# Side-chain swaps in a minibinder against a CopG family regulator

The target was a CopG family transcriptional regulator from Mesorhizobium, or possibly one domain of it, and the starting design was a 78-residue minibinder.

Target sequence: MRELPFDVDADAVIEVGRYLDGHAKTTAVSISEALRVIRRRVNKSRVGDSGLEELIVESAAARKLALLLDNHN

Starting design: SAFIEKLMAPLVLRFTRQTKDFAKKHGMTIVLSFDPDKDLKNLKAFLEKIKKEAPEEKDTKKIVEDTIKEVAEVAKLQ

Predicted complex (target, then binder):
Amino acid sequence: MRELPFDVDADAVIEVGRYLDGHAKTTAVSISEALRVIRRRVNKSRVGDSGLEELIVESAAARKLALLLDNHN
Amino acid sequence: SAFIEKLMAPLVLRFTRQTKDFAKKHGMTIVLSFDPDKDLKNLKAFLEKIKKEAPEEKDTKKIVEDTIKEVAEVAKLQ
Repeated sequence: MRELPFDVDADAVIEVGRYLDGHAKTTAVSISEALRVIRRRVNKSRVGDSGLEELIVESAAARKLALLLDNHN
Repeated sequence: SAFIEKLMAPLVLRFTRQTKDFAKKHGMTIVLSFDPDKDLKNLKAFLEKIKKEAPEEKDTKKIVEDTIKEVAEVAKLQ
């Protein structure tokens, strides 16, 4: 992915990809759990939670990994 | 794929934000598969459940109906 949003942190993009790759066999990946785990791993990132959610959705789409839309914040 | 990301990601984000209070209140969760045919079936089932279990939720029904139309348009591009 060569065109990142202006304020996207590369560490966040990498950790989203790693998380989803680790869950490639999951029938549906929980978006709330993904947010919780990835946020902890990139706790110094400037990306906000809504930006991180967008990265997760975009990366899951690229991988054709289904998402459980369970983030009720 | 880039095609699916460009068409489906905005729909997923908008739909999730628009329906999150309803989903929390009613213990309902939807799966987004990034397959337009599966997502269309899932959205129609979601709408039928709203009609049966929460018939007074007119705004949420409208949101789901509009999303069904948009996903159906994506399905035509395949």

All structures and binding outcomes described here were predicted by computation, and none was measured.

The binder met the target with its first helix and a short strand. Along the helix, E5 lay against target A61 and A62, V12 against V57, and L13 against E54 and V57, while K20 and K24 reached the target's C-terminal N73 and H72. In the strand, I30 and L32 formed backbone hydrogen bonds with target L69 and L67. Just beyond it, binder F34 sat among target V57, A60, A61, L65 and L67.

Each step made one or two swaps in the running best, initially the starting design, and was ranked against it.

## Step 1: S33->Y

The swap S33->Y was predicted to destabilize the complex greatly. Binder S33, in the loop after the strand, had only grazed target K64 and A66, and with tyrosine there the binder could not be placed reliably. A bulky ring may have been hard to accommodate beside the paired strands. The starting design was kept.

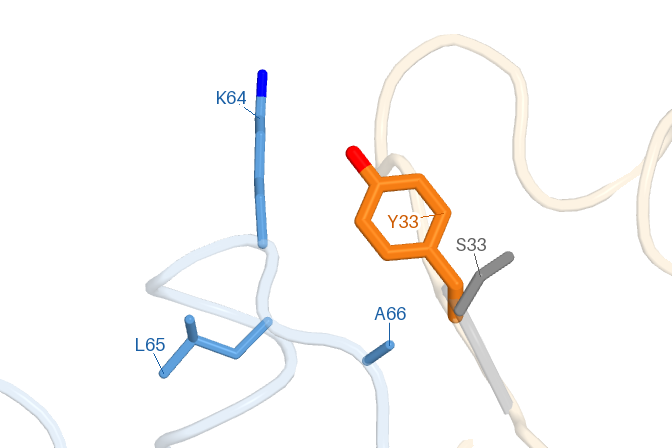
S33->Y beside target K64, L65 and A66, with the old side chain in gray, the new one in orange and target residues in blue. These views use one predicted model apiece and draw its polar contacts as dashes; the description keeps to bonds found in a majority of the models.

## Step 2: F34->I

With F34->I, the design was expected to be a far weaker binder and was set aside. The phenylalanine had bridged a nonpolar patch running from V57, A60 and A61 on the target's helix to L65 and L67. The variant had no dependable bound arrangement. Isoleucine is also hydrophobic, but its shorter, branched side chain probably could not cover the same surface.

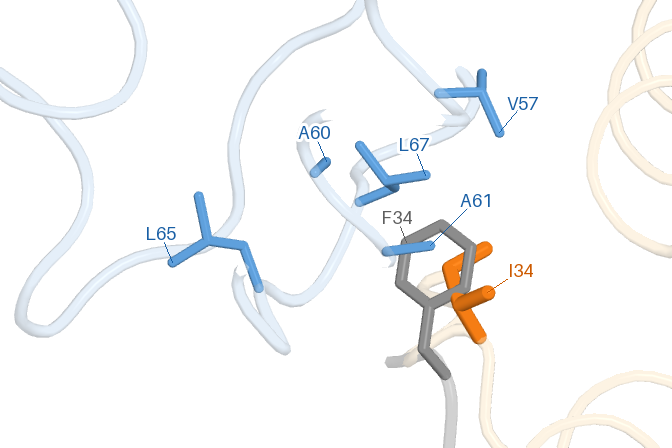
F34->I among target V57, A60, A61, L65 and L67.

## Step 3: E5->Y and V12->Y

Together, E5->Y and V12->Y left predicted binding about the same, and neither was carried forward. Binder Y5 kept the contact with target A61 but lost A62, while Y12 lay against L69 in place of V57. Elsewhere, binder K6 gained a salt bridge with target E58, and binder A9 met V57. The gains and losses along the helix apparently offset each other.

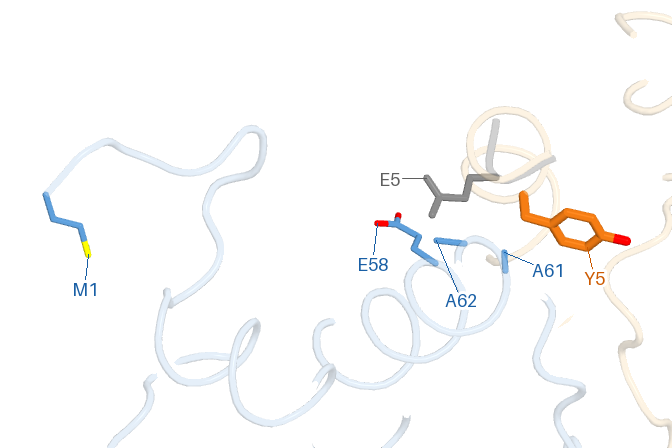
E5->Y near target E58, A61 and A62.

## Step 4: L13->D and L32->I

The variant carrying L13->D and L32->I was predicted to bind much more weakly and was dropped. Binder L13 had rested on target E54 and V57, and binder L32 had paired with L67 while touching L69. No trustworthy complex emerged after the swaps. Aspartate may have been repelled by E54, or isoleucine may have altered the strand's packing, but the two effects could not be separated.

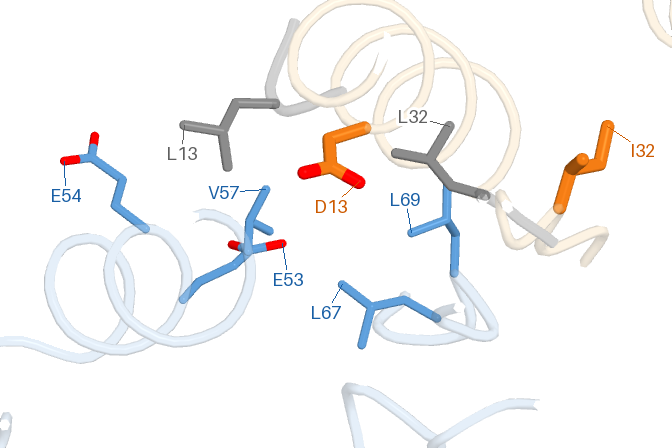
L13->D and L32->I overlaid on the earlier design's pose, with target E53, E54, V57, L67 and L69.

## Step 5: V12->A and S33->D

Combining V12->A with S33->D was predicted to destabilize the complex severely, so the starting design stayed. The variant's position on the target was uncertain. Alanine offered less surface than binder V12 had to target V57, and aspartate put a charge where binder S33 had skimmed K64 and A66. Either could have been responsible, and the nearby target lysine was evidently no guarantee that an acid would help.

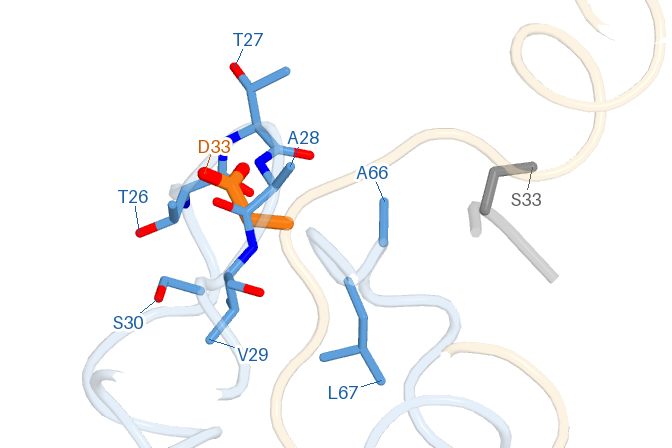
S33->D overlaid on the earlier design's pose, near target A28, A66 and L67.

## Step 6: F34->V

A far weaker binder was expected from F34->V, which was not retained. As with isoleucine, the ring's contacts across the target's helix and L67 gave way to an unresolved interface. Valine is smaller still, which supported the inference that this patch needed more than a nonpolar side chain of any shape.

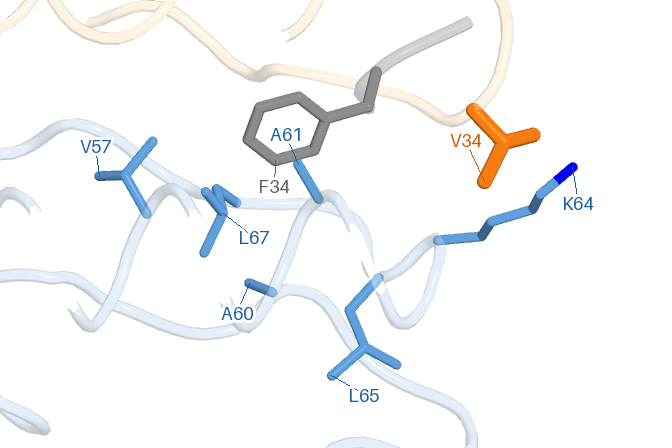
F34->V with target V57, A60, A61, L65 and L67.

## Step 7: E5->Q and F34->L

With E5->Q and F34->L, the design was predicted to bind far more weakly, and the running best stood. Binder L34 touched only target A61, giving up V57, A60, L65 and L67, and binder T29 lost target L68. There were gains too: binder Q5 hydrogen-bonded to the backbone of A61, binder S33 met A66, and binder R17 formed a salt bridge with E53 and a hydrogen bond to the backbone of S50. Given the other swaps at position 34, the lost ring was the likelier cause, although this pair did not isolate it.

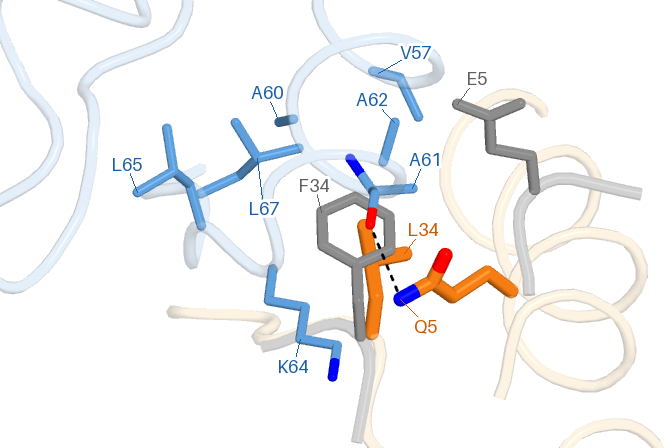
E5->Q and F34->L with target V57, A60, A61, A62, L65 and L67.

## Step 8: S33->V

S33->V was predicted to destabilize the complex sharply and was discarded. Where serine had lightly brushed target K64 and A66, valine left the binder without a credible placement. Such faint contacts did not explain so large a loss. The loop may have needed a small residue to hold the neighboring binder F34 in position.

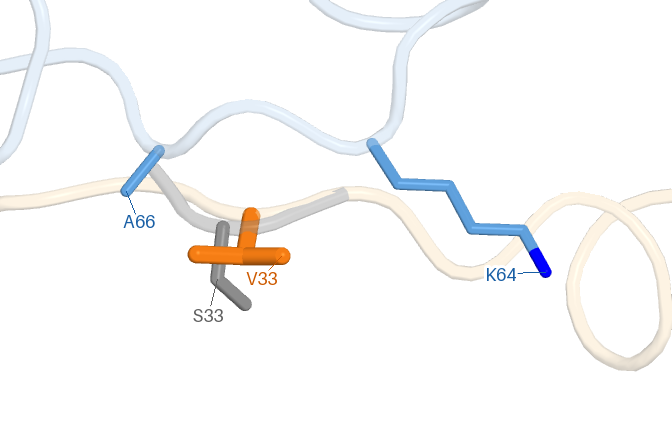
S33->V beside target K64 and A66.

## Step 9: L13->Q

The L13->Q variant was predicted to bind more tightly and became the running best. Binder Q13 preserved leucine's contacts with target E54 and V57 and added a hydrogen bond to the backbone of E54. Elsewhere, binder K20 gained a salt bridge with target E53, and binder V31 and S33 settled against L68 and A66, respectively. Glutamine plausibly suited this boundary between nonpolar and acidic surface, since its methylene groups can cover a valine while its neutral amide donates a hydrogen bond.

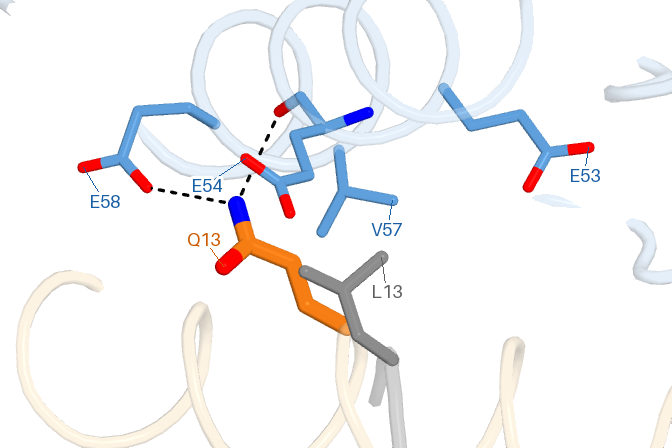
L13->Q facing target E53, E54, V57 and E58.

## Step 10: F34->Y

Made in the design carrying Q13, F34->Y was expected to give a much weaker binder and was not kept. No reliable pose replaced the one in which phenylalanine had occupied the target's nonpolar patch. Tyrosine retains the ring but adds a hydroxyl, which may have lacked room or a hydrogen-bonding partner there. Aromatic character alone seemed insufficient.

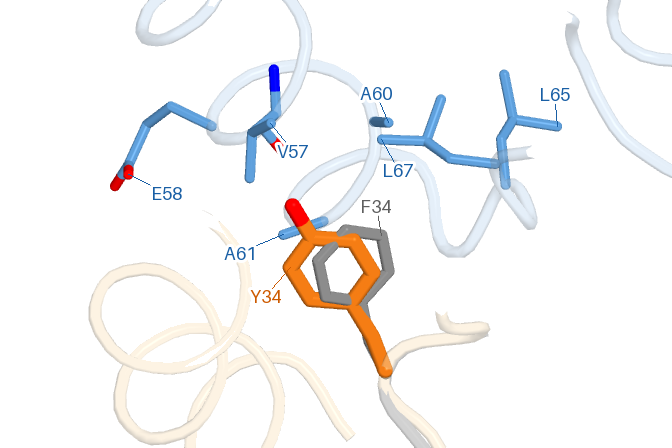
F34->Y overlaid on the earlier design's pose, among target V57, A60, A61, L65 and L67.

## Step 11: S33->Y in the Q13 design

Repeated in the new running best, S33->Y was again predicted to weaken binding greatly. Binder S33 now rested against target A66, yet the tyrosine variant still could not be positioned with any certainty. The benefit of Q13 apparently did not compensate for bulk in this loop, and serine stayed.

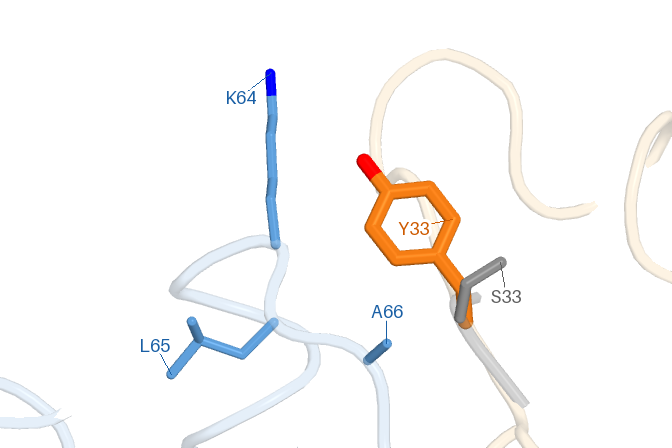
S33->Y near target K64, L65 and A66.

## Step 12: Q13->H and K24->H

The swaps Q13->H and K24->H made little difference to the predicted stability of the complex and were not adopted. Binder H13 still touched target E54 and V57, added E53, and hydrogen-bonded to the backbone of S50 in place of E54. Binder K24 had lain against target H72 and N73, whereas H24 kept only H72. Histidine seemed able to play a role like glutamine's at position 13, though opposing effects of the two swaps could have canceled.

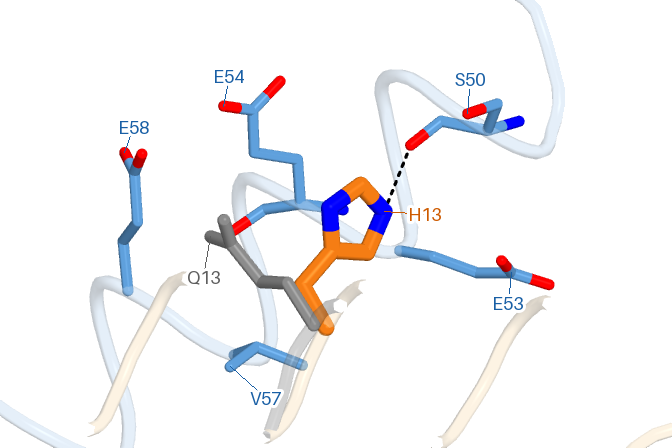
Q13->H with target S50, E53, E54 and V57.

## Step 13: K20->I

K20->I was expected to yield a weaker binder, so lysine was retained. Binder K20 had formed a salt bridge with target E53 and touched N71. Isoleucine lay against target I31 and E53 but could not pair with the charge, and binder S33 lost its contact with A66. The new packing probably did not repay the lost salt bridge.

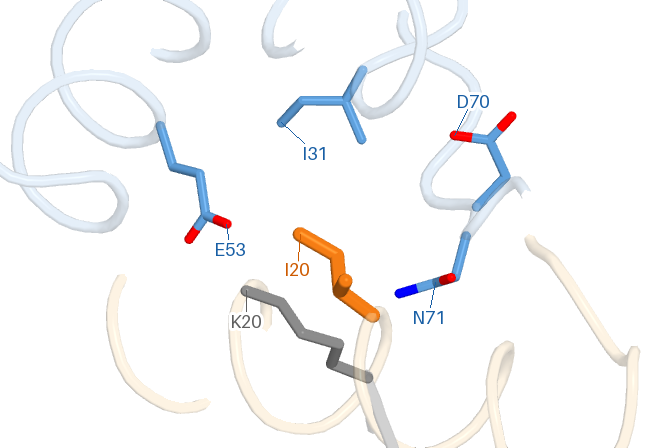
K20->I with target I31, E53, D70 and N71.

## Step 14: K24->R

A large destabilization of the complex was predicted for K24->R, and the running best was unchanged. Lysine had leaned on H72 and N73 at the target's C-terminus, while the arginine variant had no well-defined binding mode. The swap preserved the positive charge and enlarged the tip of the side chain, but the contacts offered no clear reason for the size of the loss.

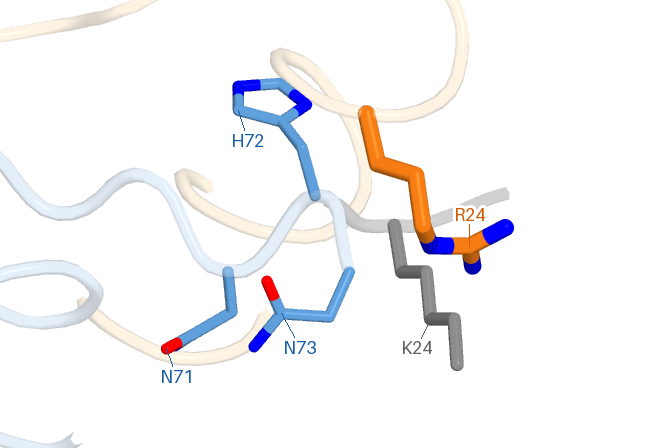
K24->R overlaid on the earlier design's pose, beside target N71, H72 and N73.

## Step 15: E5->R and A23->I

E5->R and A23->I together were predicted to stabilize the complex, and both entered the running best. Binder R5 kept the contacts with target A61 and K64 that E5 had by then, and added a hydrogen bond to the backbone of A61. Binder A23 had scarcely reached target N71 and H72, whereas I23 lay against L69, D70 and N71. Isoleucine may have filled space at the end of the target's strand, and arginine may have suited its acidic helix, but neither swap was tested alone.

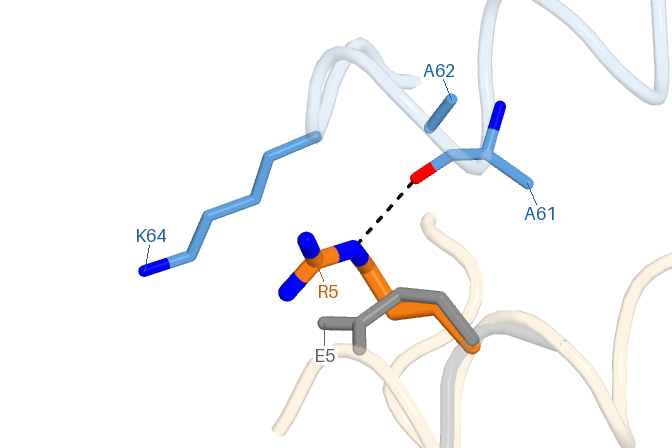
E5->R beside target A61, A62 and K64.

## Step 16: K61->I

After K61->I, the design was predicted to bind about as tightly as before, and the swap was not carried forward. Binder position 61 lay in the third helix, where neither lysine nor isoleucine made lasting contact with the target. That probably explained why removing a charge mattered so little.

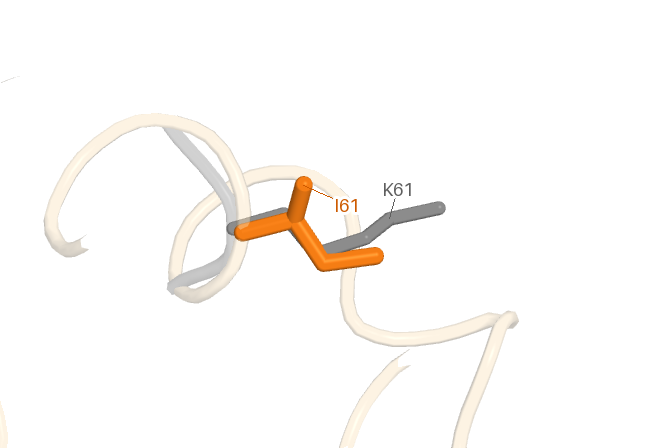
K61->I on the binder, with no target residue close enough to be drawn.

## The final design

The best design overall came from step 15 and carried E5->R, L13->Q and A23->I. It was expected to be a far stronger binder than the start, and its interface was modelled with confidence.

Final design: SAFIRKLMAPLVQRFTRQTKDFIKKHGMTIVLSFDPDKDLKNLKAFLEKIKKEAPEEKDTKKIVEDTIKEVAEVAKLQ

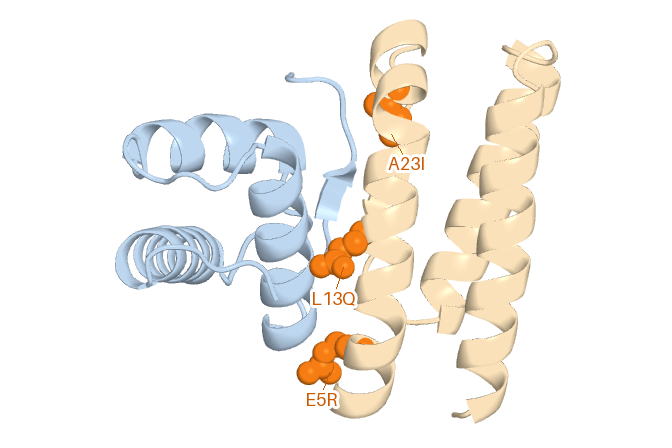
The whole final complex, with the target in pale blue, the binder in pale orange and the side chains that differ from the start as orange spheres.

## What this target wants from a binder

The predictions favored a binder whose I30 and L32 paired through the backbone with target L69 and L67, followed by serine at 33 and phenylalanine at 34. The ring covered the nonpolar patch around target V57, A60, A61 and L67. Every variant with an aliphatic residue or tyrosine at 34, or a larger residue at 33, fared far worse, although some carried a second swap.

Along the binder's helix, the predictions favored a neutral hydrogen-bond donor such as glutamine at 13 and a lysine at 20 to pair with target E53. Arginine at 5 and isoleucine at 23 were favored as a pair. The predictions argued against isoleucine at 20, arginine at 24, and aspartate at 13 combined with isoleucine at 32. Overall, predicted binding improved when the helix gained hydrogen bonds and packing while the residues of the strand and its following loop were left unchanged.